Client: An arginine juts from a helix in this site, right beside a proline. The target is a bacterial SRPBCC domain-containing protein, and the binder is a nanobody.

Target sequence: MTVGYQRIKGLREQGQRRSGEYEASKSRTLPVSLTKLYRAFSQPRLQSQWLPDVTLAVRSATPNKYIHITWEDGTSVDAGFTSKARSKAQVAVQHRKLQSKEAANRMKQYWTERLDALAEMLAPGGNGKS

Starting nanobody: QVQLVESGGGLVQAGASLRLSCAASGSTSYYGNGEFGWYRQAPGKQRELVAAIYVGNDITNYADSVKGRFTISRDRAKNMVYLQMNSLKPEDTAVYYCNFYGTGGPYKADSWGQGTQVTVSS

Modelled complex:
Amino acid sequence: MTVGYQRIKGLREQGQRRSGEYEASKSRTLPVSLTKLYRAFSQPRLQSQWLPDVTLAVRSATPNKYIHITWEDGTSVDAGFTSKARSKAQVAVQHRKLQSKEAANRMKQYWTERLDALAEMLAPGGNGKS
Amino acid sequence: QVQLVESGGGLVQAGASLRLSCAASGSTSYYGNGEFGWYRQAPGKQRELVAAIYVGNDITNYADSVKGRFTISRDRAKNMVYLQMNSLKPEDTAVYYCNFYGTGGPYKADSWGQGTQVTVSS
Repeated sequence: MTVGYQRIKGLREQGQRRSGEYEASKSRTLPVSLTKLYRAFSQPRLQSQWLPDVTLAVRSATPNKYIHITWEDGTSVDAGFTSKARSKAQVAVQHRKLQSKEAANRMKQYWTERLDALAEMLAPGGNGKS
Repeated sequence: QVQLVESGGGLVQAGASLRLSCAASGSTSYYGNGEFGWYRQAPGKQRELVAAIYVGNDITNYADSVKGRFTISRDRAKNMVYLQMNSLKPEDTAVYYCNFYGTGGPYKADSWGQGTQVTVSS
């Protein structure tokens, strides 16, 4: 949460960074291995199954730890990956450089829905194979 | 449209090395989110990803069964993708396929080569 004392007159709206940009964040813990969760973000074939109709590019990545994505509108998506157990992993998504509070609220809902789709793709019987 | 031709397969003894080559033709520049992959399929088994390399920045990804033994790489000037396979084992026996999967705006590609056989005898 980037709000707090800075909500006094002249301060940023909820979710606004000091630079005048907005952010949306969402995390999800899934019953899959760290590598399987990371691959769902790093491989275009897997991405397209749960992020359909999105033009994105992986800008940089550290295997099984971080991936940095340039989104179709020029905004930035950073994903961090954490192992919770042998077959339990968490991804934390931060969507930065959003232009308004309304965009940030929309993207928070978007990531909620997309991470649900990812969970379905990776569930037993899902088609999350590479 | 991307076309792929594999080469470099053969029969080798366990412990040996092989280098597979994939010659790509056609433009990959339309696919800003693109990836070359080496897949393999052994008789009676499903095709599986072995190694992948992202076209934009050469980020790689490997199947656990080949980590430390196989290396995927590219020669961008020659539009070639390679798979260096070291310390080969009988369980690496399969037909190996080169793949390109990519998206970019309205463009989408999922192109496969015809495959090259790798056989590793014990």

How does the nanobody meet that arginine?

Consultant: Numbering each chain sequentially, with no antibody scheme, it is target Arg45. It forms a salt bridge with binder Asp110 and hydrogen bonds with binder Tyr39 and Asn99. Next door, target Pro44 is surrounded by side chains from the nanobody's CDR loops, and CDR2 also runs along the target strand from Val58 to Ala61. Every structure and binding effect here is predicted by a model, and none is an experimental result.

Client: Round 1 pairs N33V in CDR1 with Y54Q in CDR2. Asn33 rests on target Pro44 and Leu56 and hydrogen bonds to Gln47. Tyr54 lies against target Pro44 and Val58 and hydrogen bonds to the Val58 backbone.

Consultant: The pair is predicted to destabilize the complex greatly, and the nanobody cannot be placed reliably. Valine lacks the amide and glutamine lacks the ring, so either loss could be responsible.

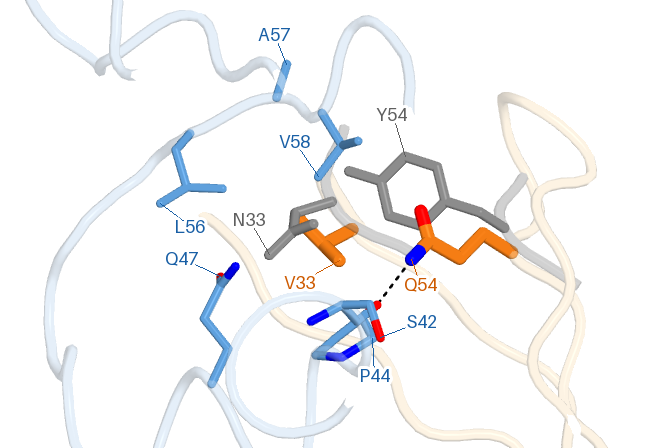
Y54Q and N33V near target Pro44, Gln47 and Val58, with old side chains gray, new ones orange and target residues blue. Only one of the repeated predictions is pictured each time, with dashes for its possible hydrogen bonds; some don't hold up in repeat predictions, and the text doesn't count them.

Client: Round 2 is G34F, at a CDR1 glycine that just grazes target Pro44.

Consultant: Strong destabilization is predicted, with no dependable binding geometry. There is probably no room for a ring, or the loop may need glycine's backbone freedom.

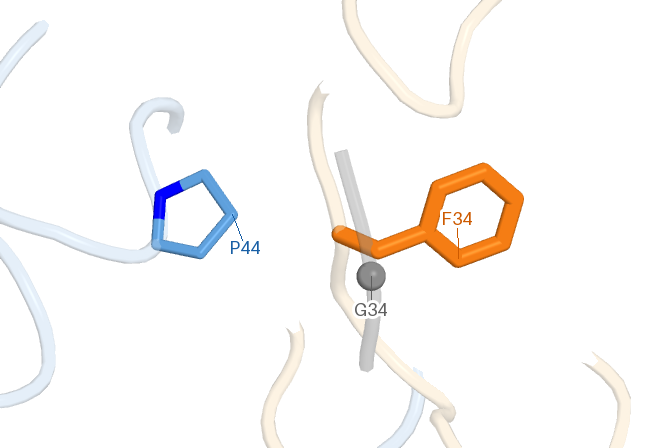
G34F beside target Pro44.

Client: Round 3 tries Y54W, changing the ring that meets target Pro44 and Val58.

Consultant: This is predicted to destabilize the complex severely, leaving its arrangement uncertain. Tryptophan is aromatic but bulkier, and probably cannot reproduce tyrosine's hydrogen bond to the target backbone.

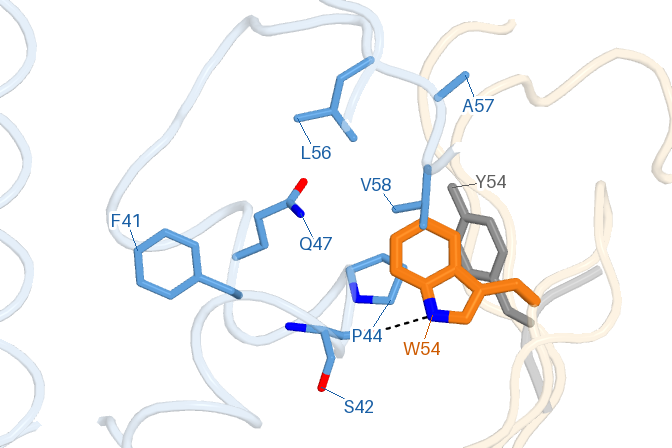
Y54W among target Phe41, Pro44 and Val58.

Client: Round 4 combines G32K and Y101G. Gly32 in CDR1 brushes target Ala57, while Tyr101 in CDR3 covers target Pro44 and Arg45 and hydrogen bonds to Ser48.

Consultant: Together they are predicted to be highly destabilizing, and no trustworthy structure emerges. Stripping the ring off the target helix is the likelier cause, though this round cannot separate the replacements.

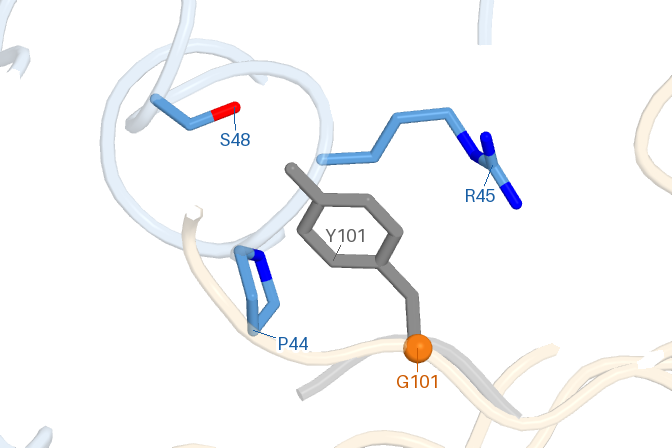
Y101G laid onto the earlier design's pose, with target Pro44, Arg45 and Ser48.

Client: Round 5 makes Y101F at that same helix contact, plus N61E. Asn61 in CDR2 lightly touches target Arg39, Ser42 and Gln43.

Consultant: The prediction is again a much less stable complex. Without a reliable placement, the lost hydroxyl and the longer, charged glutamate are both suspects.

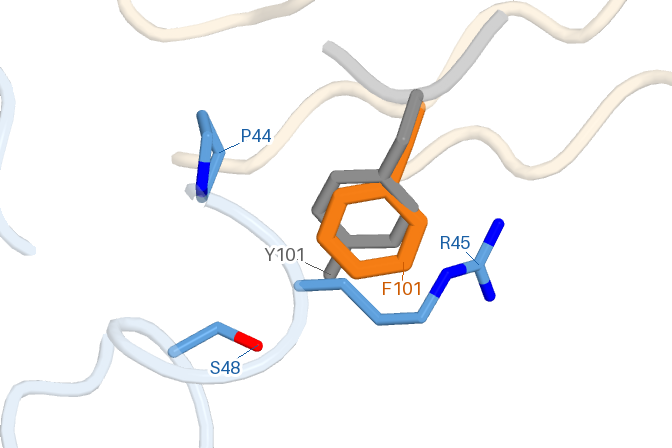
Y101F facing target Pro44, Arg45 and Ser48.

Client: Round 6 brings G32E, beside target Ala57, and N57F. Asn57 in CDR2 hydrogen bonds to the backbone of target Val58 and Arg59.

Consultant: Predicted stability is about unchanged. Glu32 skims target Thr55 and Ala57, Phe57 leans on target Arg59, and binder Lys67 comes near the like-charged target Arg39. New packing may offset the lost hydrogen bonds. Neither replacement is kept.

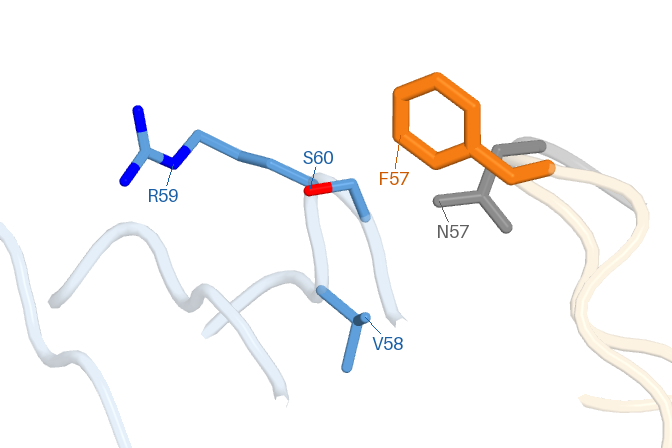
N57F along target Val58, Arg59 and Ser60.

Client: Round 7 is D110W, at the CDR3 aspartate that pairs with target Arg45.

Consultant: It is predicted to destabilize the complex sharply, and no convincing interface forms. Losing the arginine's charge partner is a plausible cause, and tryptophan's bulk may add to it. The starting nanobody remains the best design so far.

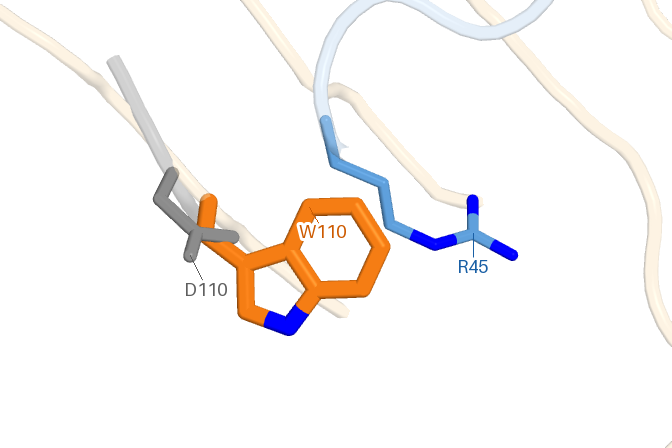
D110W next to target Arg45.

Client: Round 8 takes G32K alone, at the glycine brushing target Ala57.

Consultant: This is predicted to stabilize the complex, giving a new best design so far. Lys32 makes only glancing contact with target Thr55, Leu56 and Ala57, which does not explain the gain. The result does point to Y101G as the problem in round 4.

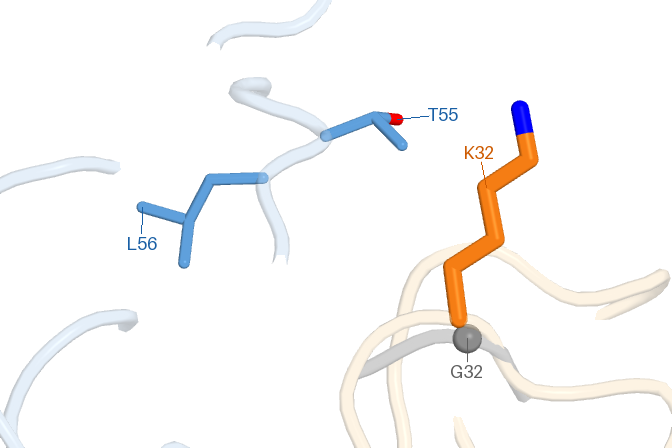
G32K near target Thr55 and Leu56.

Client: With Lys32 carried forward, round 9 tries I59L. Ile59 in CDR2 sits against target Ser60 and Ala61.

Consultant: The complex is predicted to be about as stable as before, so isoleucine stays. Leu59 keeps the contact with target Ala61 and loses Ser60, suggesting that the latter contributes little.

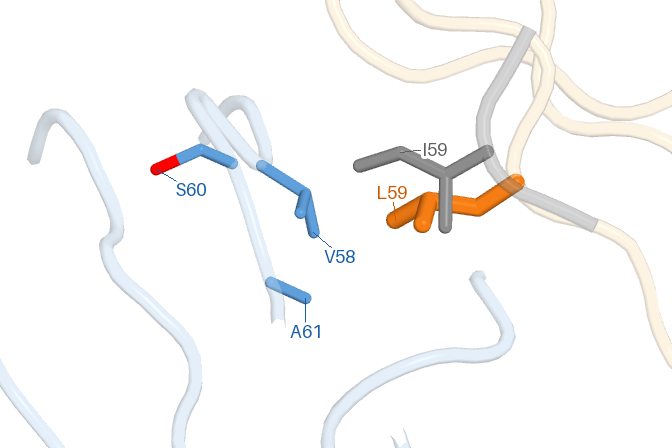
I59L beside target Val58, Ser60 and Ala61.

Client: Round 10 joins E35F and Y101K. Glu35 in CDR1 lies against target Gln43 and Pro44, and Tyr101 against target Pro44, Arg45 and its hydrogen bond partner Ser48.

Consultant: A large destabilization is predicted, with the binding mode unresolved. Lysine would put positive charge near target Arg45, and phenylalanine might crowd the helix, but their effects cannot be told apart.

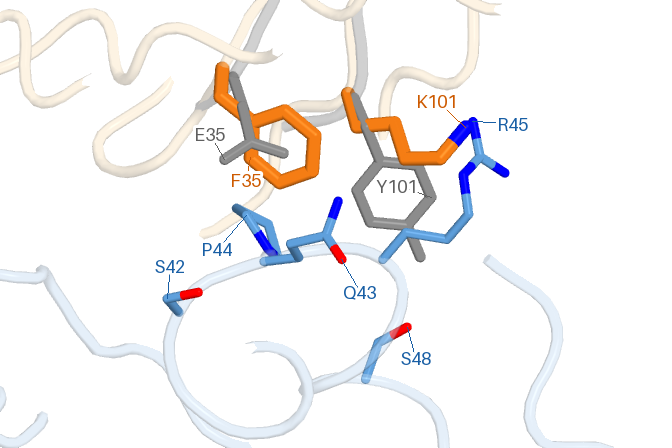
E35F and Y101K laid onto the earlier design's pose, around target Gln43, Pro44, Arg45 and Ser48.

Client: Round 11 is N57E, where asparagine bonds to the backbone of target Val58 and Arg59.

Consultant: It is predicted to be roughly neutral and is not kept. Glu57 hardly reaches target Arg59. As in round 6, those hydrogen bonds appear dispensable.

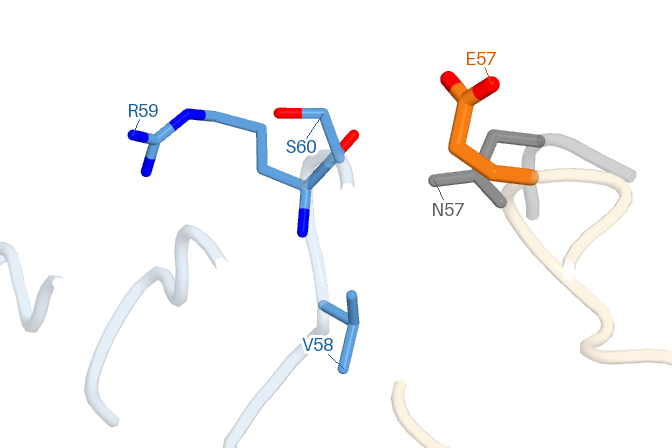
N57E by target Val58, Arg59 and Ser60.

Client: Round 12 makes Y101F by itself, at the ring over target Pro44, Arg45 and Ser48.

Consultant: Predicted stability hardly moves, and tyrosine stays. Phe101 retains the packing without the hydrogen bond to target Ser48, so the ring seems to matter more than the hydroxyl. Suspicion for round 5 shifts toward N61E or the combination, although that design also lacked Lys32.

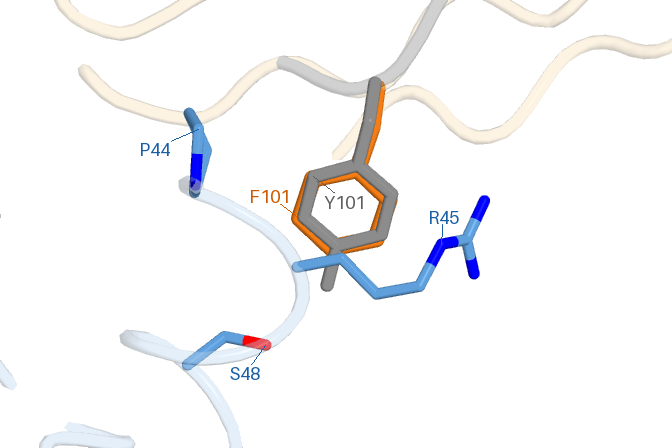
Y101F with target Pro44, Arg45 and Ser48.

Client: Round 13 tries Y54M, at the tyrosine spanning target Pro44 and Val58.

Consultant: Methionine is predicted to destabilize the complex. It still meets target Val58 but loses Pro44 and the backbone hydrogen bond, and binder Asn33 slips off target Leu56. A flexible hydrophobic chain apparently does only part of tyrosine's job.

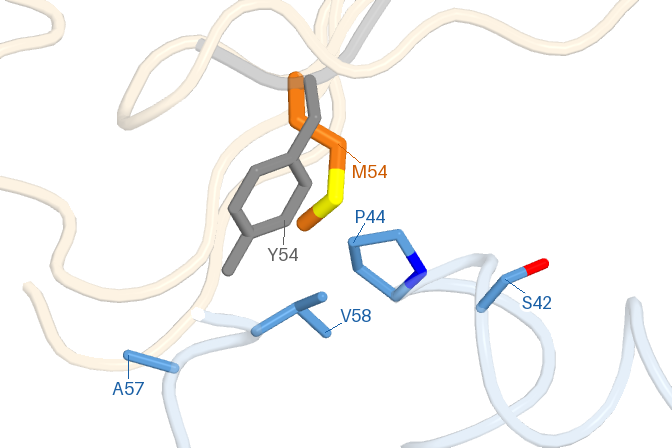
Y54M near target Pro44, Ala57 and Val58.

Client: Round 14 replaces the same tyrosine through Y54N and adds P106G. Pro106 in CDR3 has no consistent target contact.

Consultant: These are predicted to destabilize the complex heavily, and no clear docking remains. Asparagine is probably too short to stand in for tyrosine, though P106G is not tested separately here.

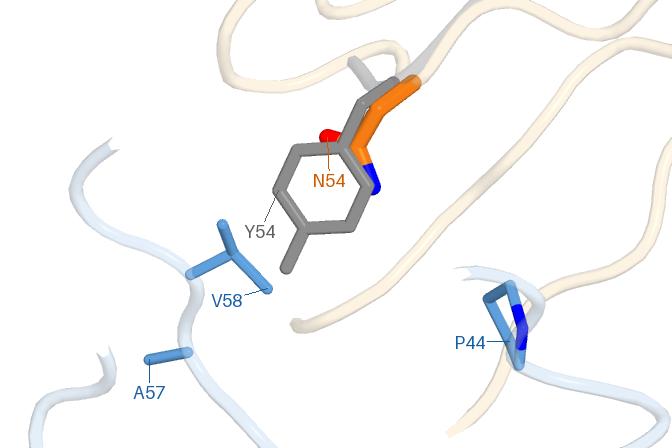
Y54N opposite target Pro44, Ala57 and Val58.

Client: Round 15 combines K32R and Y54D. Lys32 skirts target Thr55 through Ala57, and Tyr54 holds target Pro44 and Val58.

Consultant: The modelled complex is greatly destabilized, with no credible geometry. Lysine to arginine preserves charge, so I suspect the aspartate, which removes the ring and brings an acid toward nonpolar side chains.

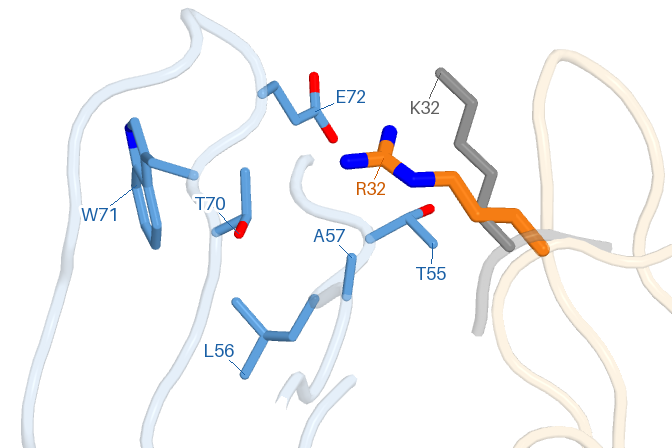
K32R with target Thr55, Leu56, Ala57 and Glu72.

Client: Round 16 makes G34N and Y54R. Both old residues border target Pro44, the glycine only faintly.

Consultant: Major destabilization is predicted, and the new contacts cannot be read with confidence. Either replacement could do it, since both positions have resisted single changes.

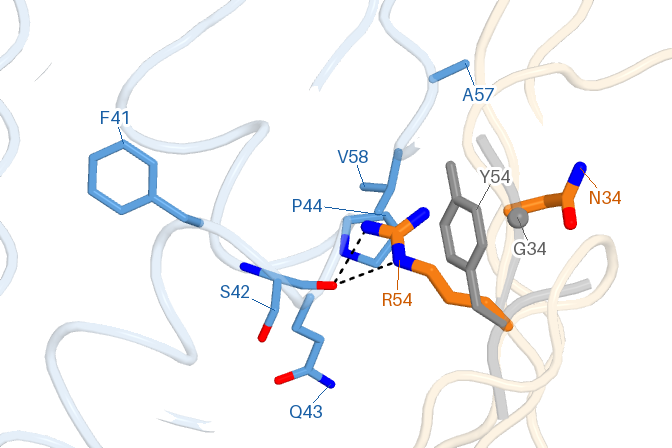
Y54R and G34N around target Gln43, Pro44 and Val58.

Client: Round 17 pairs I59L with N61D. Ile59 meets target Ser60 and Ala61, and Asn61 loosely borders target Tyr38, Arg39, Ser42 and Gln43.

Consultant: The pair is predicted to stabilize the complex, and both enter the best design so far. Leu59 rests on target Ala61, while Asp61 gains a salt bridge to target Arg39. Since I59L alone is neutral, the aspartate probably supplies the gain. Glutamate carries the same charge in round 5, so the shorter reach may matter too, though Y101F clouds that comparison.

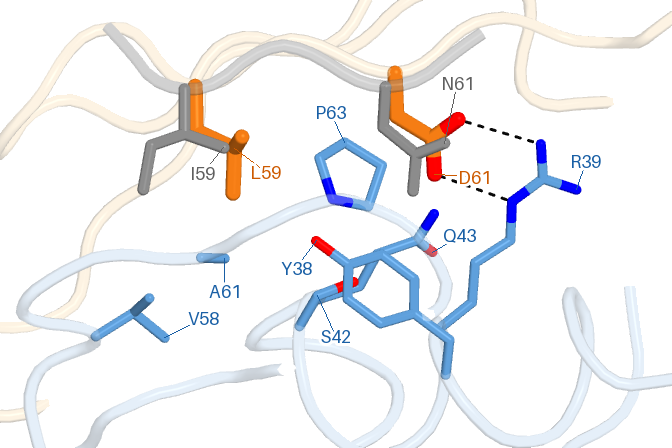
I59L and N61D near target Arg39, Ser42 and Ala61.

Client: Round 18 makes G104A and P106G in CDR3. Gly104 grazes target Thr55, and Pro106 has no lasting contact.

Consultant: Stabilization is predicted, and both are kept. Ala104 still only brushes target Thr55, and Gly106 lightly meets target Asp53. The backbone of binder Gly105 regains a hydrogen bond to target Thr55 that the starting design had. The loop may settle more favorably, but neither replacement can take sole credit.

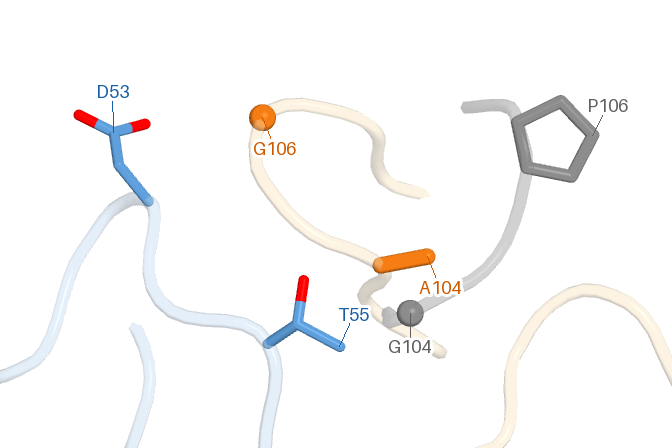
G104A and P106G beside target Asp53 and Thr55.

Client: Which design comes out best overall?

Consultant: The one carrying G32K, I59L, N61D, G104A and P106G. It is predicted to form a far more stable complex than the starting nanobody, with a confidently modelled interface.

Final nanobody: QVQLVESGGGLVQAGASLRLSCAASGSTSYYKNGEFGWYRQAPGKQRELVAAIYVGNDLTDYADSVKGRFTISRDRAKNMVYLQMNSLKPEDTAVYYCNFYGTAGGYKADSWGQGTQVTVSS

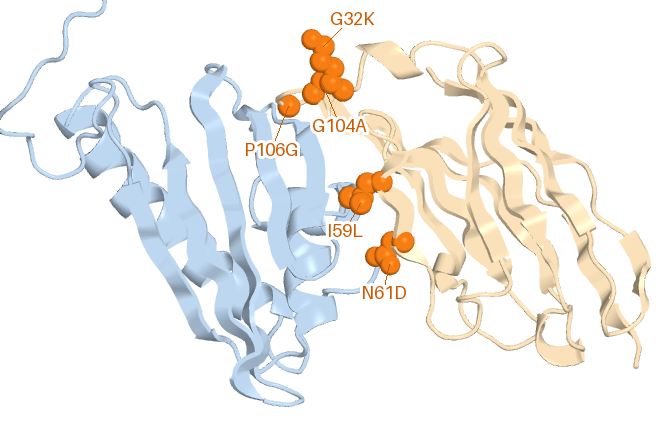
The whole final complex, with the target pale blue, the binder pale orange and side chains that differ from the start as orange spheres.

Client: So what does this target want from a binder?

Consultant: The predictions favor rings around target Pro44: tyrosine at binder position 54, where it also bonds to the target backbone, and tyrosine or phenylalanine at 101. They favor aspartates at binder positions 110 and 61, facing target Arg45 and Arg39 respectively, and glycine at binder position 34. Binder Asn33 and Glu35 also line the proline and seem worth keeping, though neither is changed alone.

The binder's edges allow more freedom. Positions 57 and 59 tolerate the replacements tried, lysine is favored at 32, and so is Ala104 together with Gly106. The predictions argue against replacing binder Tyr54, even with tryptophan, removing the ring at 101, adding bulk at 34, or trading the acid at 110 for a large aromatic.